# Sequence edits in a minibinder against dynein light chain

The target is dynein light chain: MCHQKAVIKNADMSEMRQDSVECATQALEKCNVEKDIAAQIKKEFDKKYNPTWHCIVGRHFGSYVTHETKHFIYFCLGQVAILLFKSG

The starting minibinder is: QRLPPRRIDVSGMSDEELVELARRIVRENPELRRLAEEGYPIVIPLGSRFIQLRYENGRLPEVEITSEGAYAPKAAPDKPDDDFGPPGAFSEQ

Predicted complex (target, then binder):
Amino acid sequence: MCHQKAVIKNADMSEMRQDSVECATQALEKCNVEKDIAAQIKKEFDKKYNPTWHCIVGRHFGSYVTHETKHFIYFCLGQVAILLFKSG
Amino acid sequence: QRLPPRRIDVSGMSDEELVELARRIVRENPELRRLAEEGYPIVIPLGSRFIQLRYENGRLPEVEITSEGAYAPKAAPDKPDDDFGPPGAFSEQ
């Protein structure tokens, strides 16, 4: 994937923000289906930062989430919006 | 009343109770109501589950519930993605 810039729309996350963007970038290169992209991101974050992460990937959606403090990010990358948060 | 707290305890709730909670969240959030009126799918994560609501003509929303921890919102069957605004047009709370 060329140098796509992520646009962070909202975040309650300190040091994992760049890793979120990097993980999403790699998932977009690897997977073509939005659900598979979301699953890949969740899987990597569960592995690296412990369970339980949740991920939504879509072009157009509204959402409302509850999350653990410092474990929420919502950003656009390419043609999709990505919501990643820990809840448990 | 106020918006639901940032952490909602949904343990023991039935699917019907979760759907009603999700509908209340949309009702109480003006930005989500506006997006719903424009035909956007609204995804409410509650516990380990995702509740997707799609509203058509102010009727009871179509509902999908999943528990996989990863979700991709589904557009209405008769509305392709290009009927919506630009990518990234969405709201979160």

All structures and binding outcomes here are predicted from modelled complexes, not measured.

## A89F+F90R

The A89F+F90R mutant leaves computed binding about the same, so the starting design remains the parent sequence. Neither original binder residue holds a steady contact, and the larger Phe89 and Arg90 only graze target Ser63 and Val65, respectively.

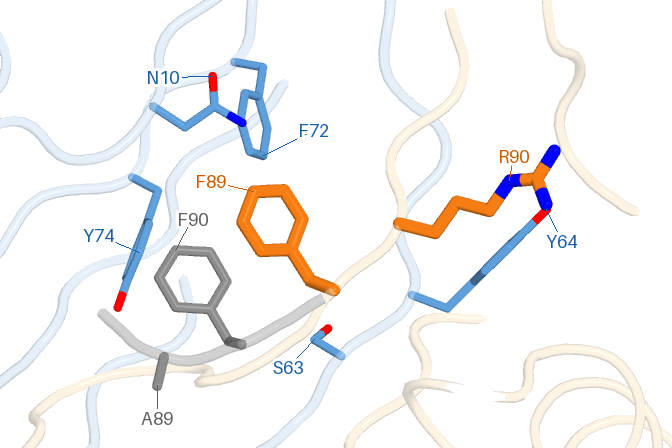
A89F+F90R near target Ser63, Tyr64 and Phe72, with the old binder overlaid on the new pose, old side chains gray, new ones orange and target residues blue. These views use one predicted model apiece and draw its polar contacts as dashes; a bond that most other predictions lack is treated as absent in the text.

## I42F+E92K

Predicted affinity falls with I42F+E92K, and the pair is dropped. Binder Phe42 rests against target Gly62 as isoleucine did, while Lys92 brushes target His67 where glutamate had no steady partner. Other contacts both form and break, and none clearly explains the decline.

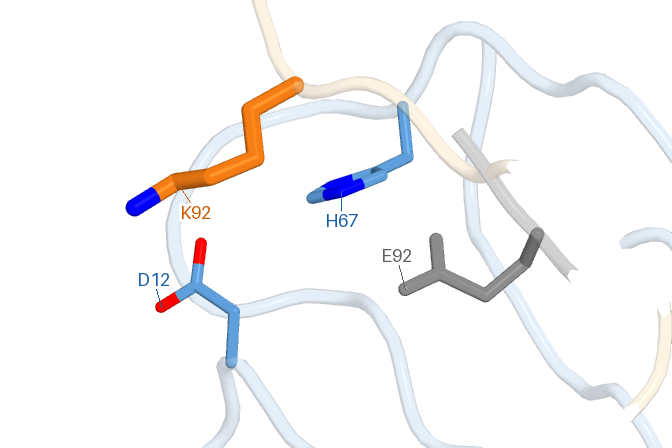
E92K near target Asp12 and His67, with the old binder overlaid on the new pose.

## G69S+G88V

The G69S+G88V mutant is a better predicted binder and becomes the parent sequence. In a binder loop, Ser69 keeps glycine's backbone hydrogen bond to target Cys55 and adds packing against Lys42 and His54. In the binder's fourth strand, previously unengaged position 88 now bonds to the backbone of target Ser63 and Val65 and leans on Tyr64.

Valine favors an extended backbone, so it may steady a strand that glycine leaves flexible, although neither edit is tested alone. Binder Val43 also gains a backbone bond to target Tyr64.

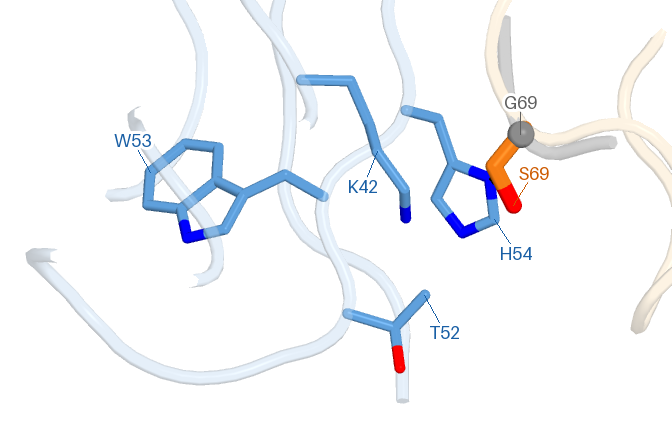
G69S beside target Lys42, Trp53 and His54.

## L35A+E68D

With L35A+E68D, predicted affinity holds level, and the parent sequence stays. Alanine removes the faint contact between Leu35, in the binder's second helix, and target Gly62. Binder Asp68 preserves the salt bridge to target Lys35, suggesting that either acidic side chain can reach it.

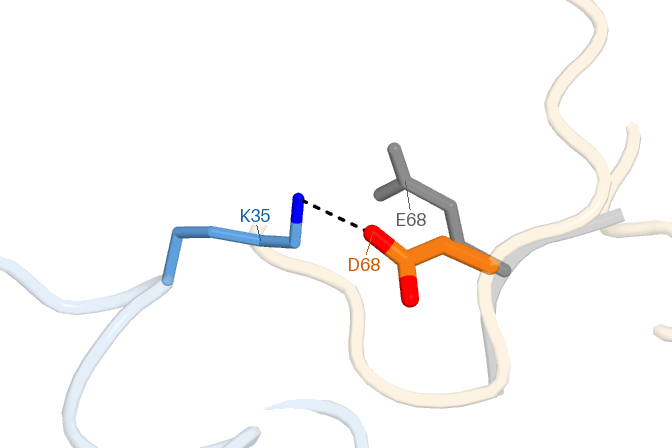
E68D beside target Lys35.

## G85W+P87I

G85W+P87I makes little difference to computed binding and is not kept. Binder Trp85 retains a backbone bond to target Tyr74 and adds packing against His60. Binder Ile87 extends proline's contacts with target Tyr74 and Leu83 to Ser63 and Phe72. Losses elsewhere, including the bond from binder Val43 to target Tyr64, may offset these additions.

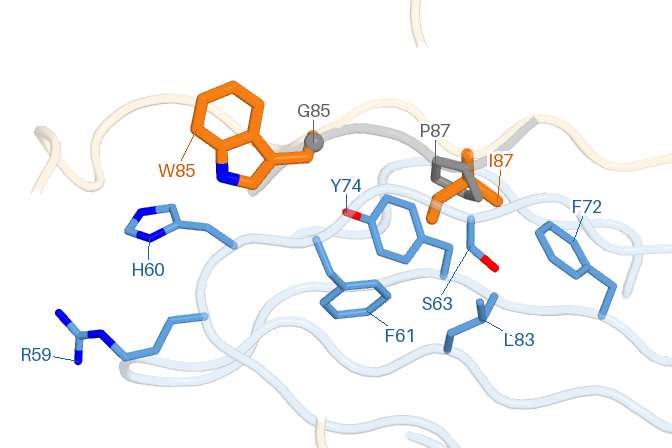
G85W+P87I among target His60, Phe72, Tyr74 and Leu83.

## R49K

The R49K mutant is expected to bind about as well as the parent sequence, which stands. This second-strand binder position keeps its positive charge and has no steady target contact with either side chain.

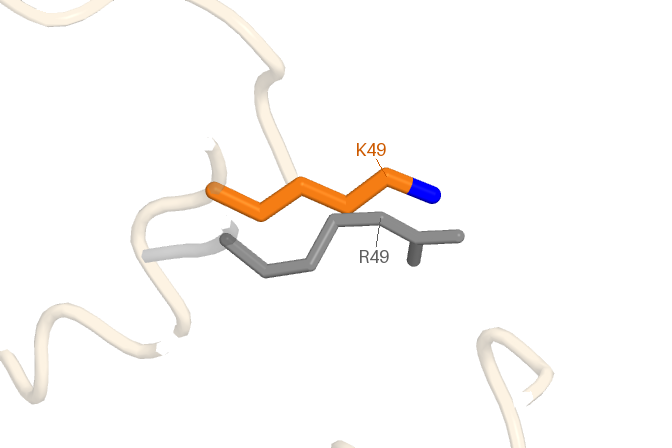
R49K, with no target residue close enough to draw.

## V88Y

Predicted affinity is essentially unchanged by V88Y, so valine stays. Binder Tyr88 keeps the backbone bond to target Ser63 but gives up the bond to Val65 and the packing against Tyr64. The contacts do not explain why these losses are tolerated.

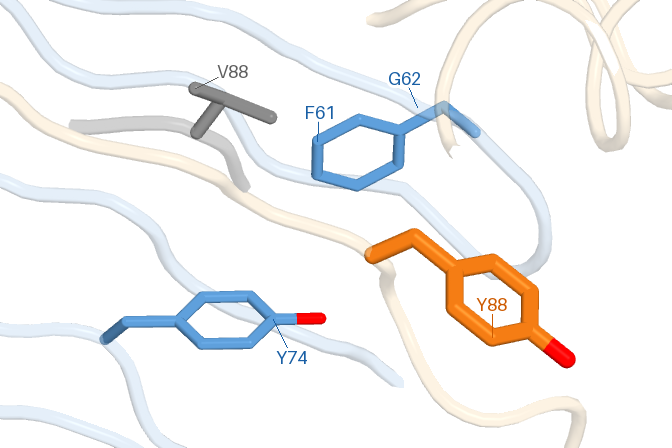
V88Y near target Phe61, Gly62 and Tyr74, with the old binder overlaid on the new pose.

## P4M

P4M leaves computed binding where it was and is set aside. Proline in this binder loop has no steady partner, and methionine only skims target Tyr64, probably burying too little surface to matter.

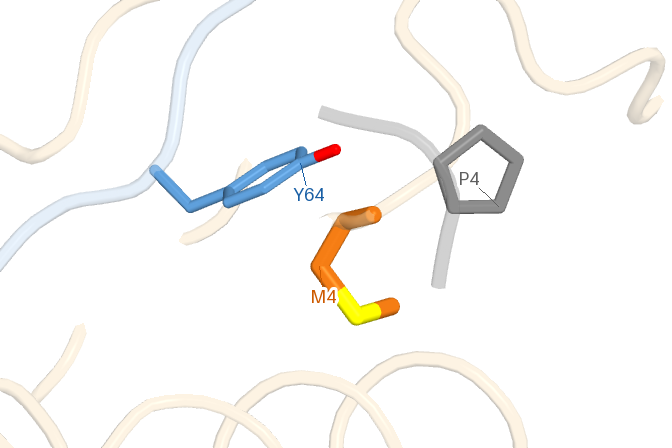
P4M near target Tyr64.

## I25W+V88L

The I25W+V88L mutant is expected to be a weaker binder and is discarded. Trp25, in the binder's first helix, and Leu88 both meet target Tyr64 as their predecessors did, and the strand's backbone bonds persist. Crowding around that tyrosine is conceivable, but the unchanged contacts identify neither a cause nor a responsible edit.

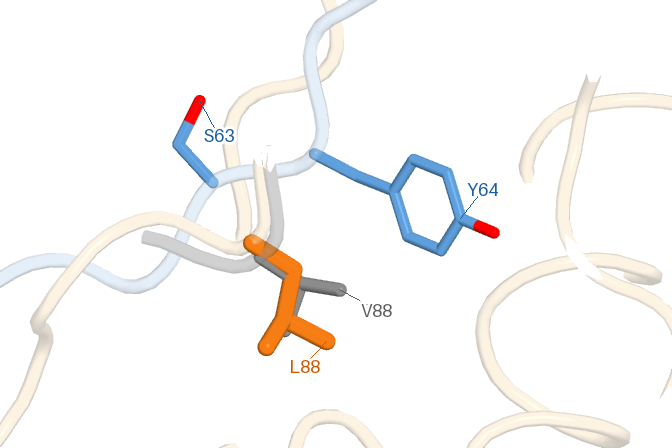
V88L beside target Ser63 and Tyr64.

## P41S+D81I

Computed binding stays level with P41S+D81I, and neither loop edit is retained. Binder Ser41 keeps the backbone bond to target Gly62 and trades proline's packing against Phe61 for a backbone bond to His60. Binder Ile81 settles against target Gln79, replacing aspartate's glancing contacts with Met1, Cys2, Arg59 and His60.

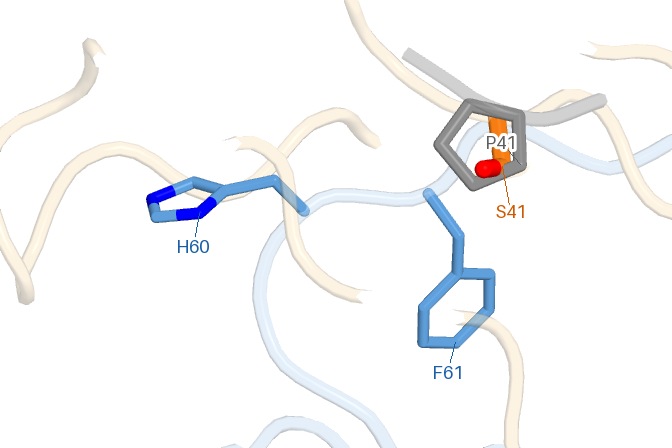
P41S beside target His60 and Phe61.

## V88I

V88I gives a comparable predicted binder, leaving the parent sequence in place. Binder Ile88 reproduces valine's backbone bonds to target Ser63 and Val65 and its contact with Tyr64, as is reasonable for another β-branched, strand-favoring residue.

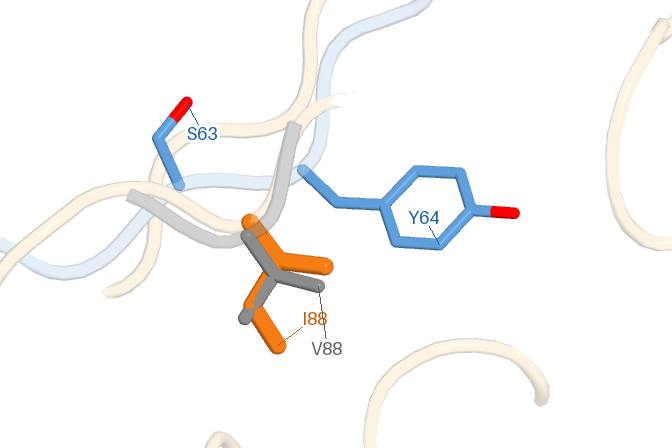
V88I beside target Ser63 and Tyr64.

## D82V+S91T

Predicted affinity hardly moves with D82V+S91T, which is not carried forward. Binder position 82 loses only a marginal contact with target Met1. Binder Thr91 lies against target His67 in place of serine's hydrogen bond to Thr69, possibly an even exchange.

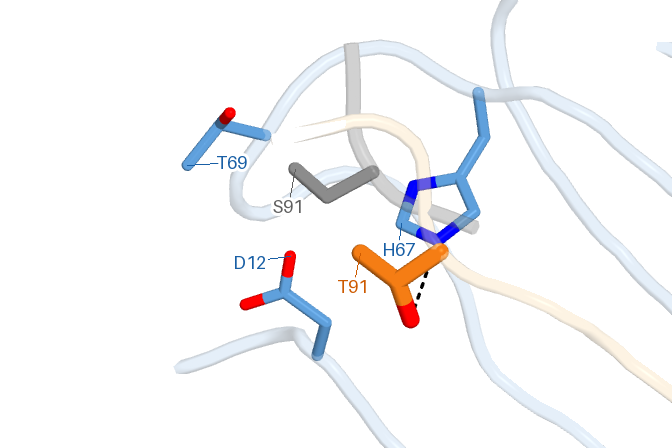
S91T near target Asp12, His67 and Thr69.

## S91D+E92L

Computed binding goes down with S91D+E92L, so the parent sequence is kept. Binder Asp91 loses the hydrogen bond to target Thr69 and merely grazes Tyr64. Binder Leu92 loses glutamate's packing against target Thr66 and His67, along with the backbone bond to His67. The end of the fourth strand appears to disengage, though either edit could be responsible.

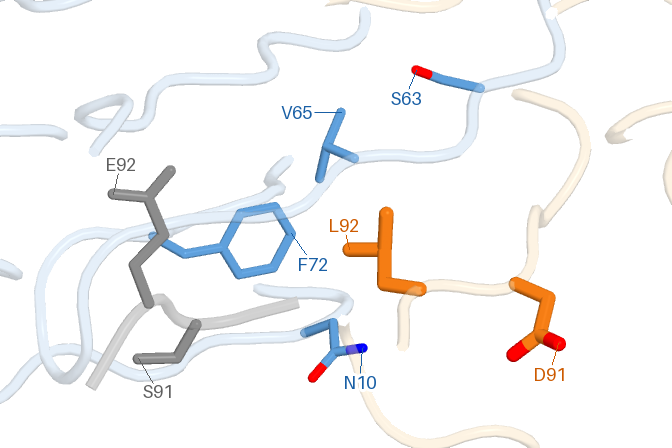
S91D+E92L near target Asn10, Ser63, Val65 and Phe72, with the old binder overlaid on the new pose.

## P45Q+P87I

Predicted affinity rises with P45Q+P87I, and this mutant becomes the parent sequence. In the binder's first strand, Pro45 rested against target Val65 and Phe85. Gln45 keeps the Val65 contact, pairs with the backbone of target Tyr64, and hydrogen-bonds to target Ser87 and the Thr66 backbone. Unlike proline, glutamine offers a backbone NH for strand pairing as well as a polar side chain.

Binder Ile87 adds target Phe72 to its Tyr74 and Leu83 contacts. Because P87I brought no gain alongside G85W, Gln45 is the likelier contributor, but no mutant isolates it.

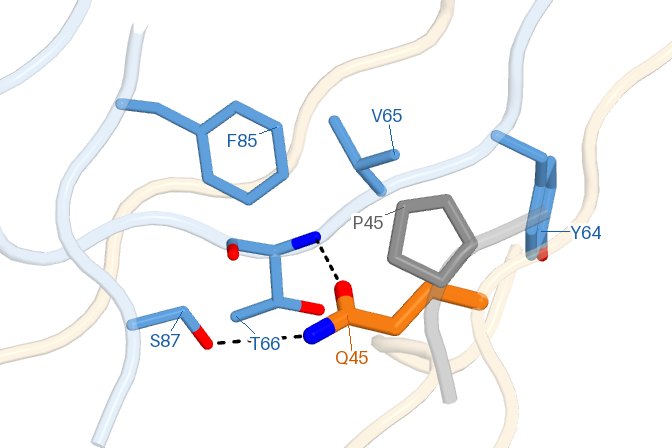
P45Q among target Tyr64, Val65, Thr66 and Ser87.

## F90A

F90A has no clear effect on computed binding and is not adopted. Binder Ala90 loses the ring's packing against target Tyr64 and Thr66 but retains backbone bonds to Val65 and His67. Strand pairing therefore seems to matter more here than side-chain bulk.

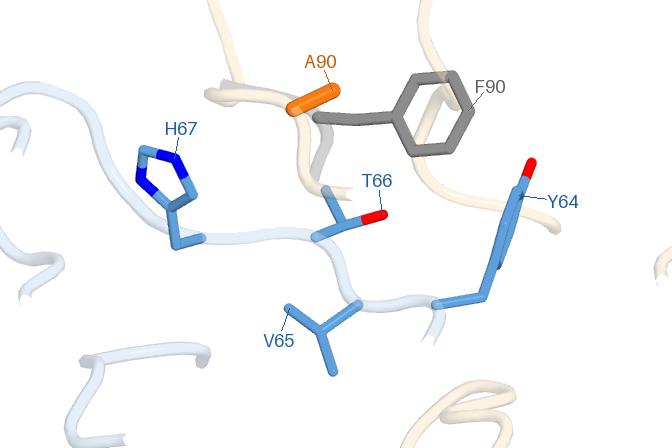
F90A beside target Tyr64, Val65, Thr66 and His67.

## R2E+A72D

The R2E+A72D mutant roughly matches the parent sequence in predicted affinity and does not replace it. Binder position 2 loses a faint contact with target Tyr64. Where binder Ala72 nestled against target Glu34 and Lys35, aspartate only brushes Lys35, Asp36 and Val57. The binder's Glu68 salt bridge also disappears, perhaps balanced by new packing elsewhere.

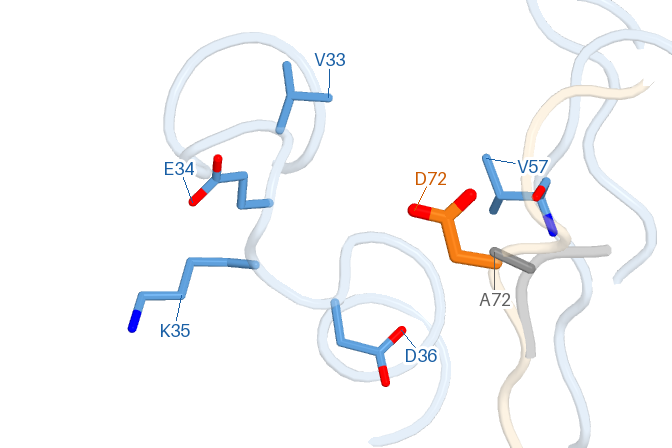
A72D near target Glu34, Lys35, Asp36 and Val57.

## P80T

Computed binding is similar after P80T, so proline remains. The binder loop loses only a glancing contact with target His60, and threonine finds no steady partner.

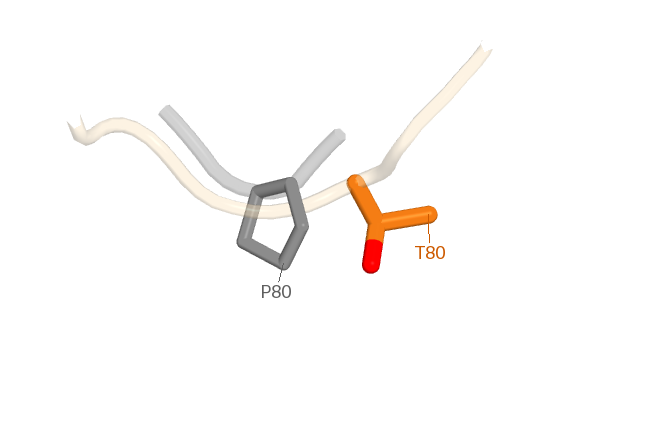
P80T, with no target residue near enough to show.

## L35M+A72L

L35M+A72L is expected to bind neither more nor less strongly, and is left behind. Binder Met35 reaches target His60 and Phe61, while Leu72 shifts from target Glu34 and Lys35 to Ile56. The new packing may be cancelled by the binder loop's loss of its salt bridge to target Lys35 and its backbone bonds to Cys55.

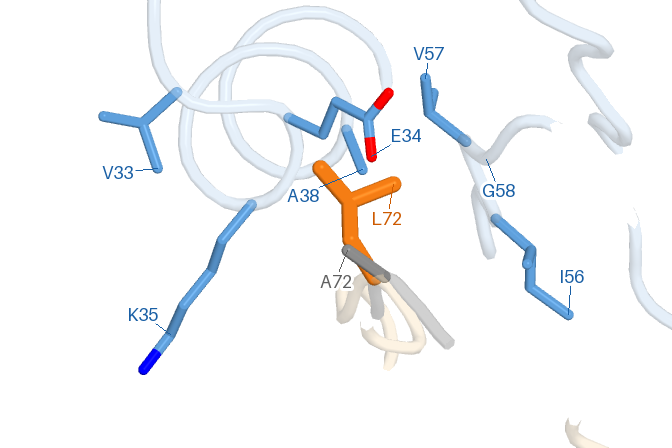
A72L among target Glu34, Lys35, Ile56 and Val57.

## L35E

Computed binding goes up with L35E, and the edit is kept. Whereas leucine scarcely reached target Gly62, binder Glu35 lies against target His60 and hydrogen-bonds to it. Alanine and methionine here, each paired with another edit, gave no gain, even though methionine also reached His60. This suggests that the benefit comes from a carboxylate accepting a hydrogen bond from histidine.

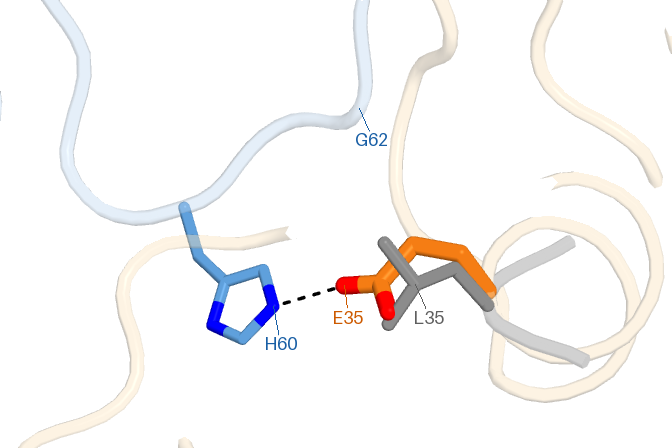
L35E beside target His60 and Gly62.

## G69S+G88V+P45Q+P87I+L35E

The best design overall carries these edits and is a far better predicted binder than the starting design.

Its sequence is: QRLPPRRIDVSGMSDEELVELARRIVRENPELRREAEEGYPIVIQLGSRFIQLRYENGRLPEVEITSESAYAPKAAPDKPDDDFGPIVAFSEQ

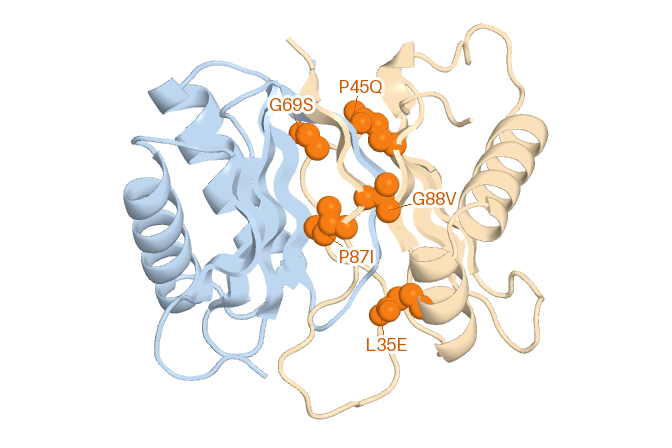
The final complex, with the target pale blue, the binder pale orange and side chains that differ from the start as orange spheres.

The predictions favor a binder that pairs its backbone with the target segment from Gly62 to His67, through binder positions 41, 43 and 45 and positions 88, 90 and 92. Valine or isoleucine suits position 88, while position 90 needs no aromatic ring. Glutamine at 45 is favored together with isoleucine at 87, whose hydrophobic side chain meets target Phe72 and Tyr74.

Around this core, the models favor binder Glu35 facing target His60, and a loop in which a small polar Ser69 meets target Lys42 and His54 while bonding to the Cys55 backbone. Extra bulk or substitutions at scarcely engaged positions generally bring no predicted gain unless they form a specific interaction. The combinations to avoid are I42F+E92K, enlargement of both binder positions 25 and 88 against target Tyr64, and S91D+E92L, which strips the strand end of its contacts with target Thr66, His67 and Thr69.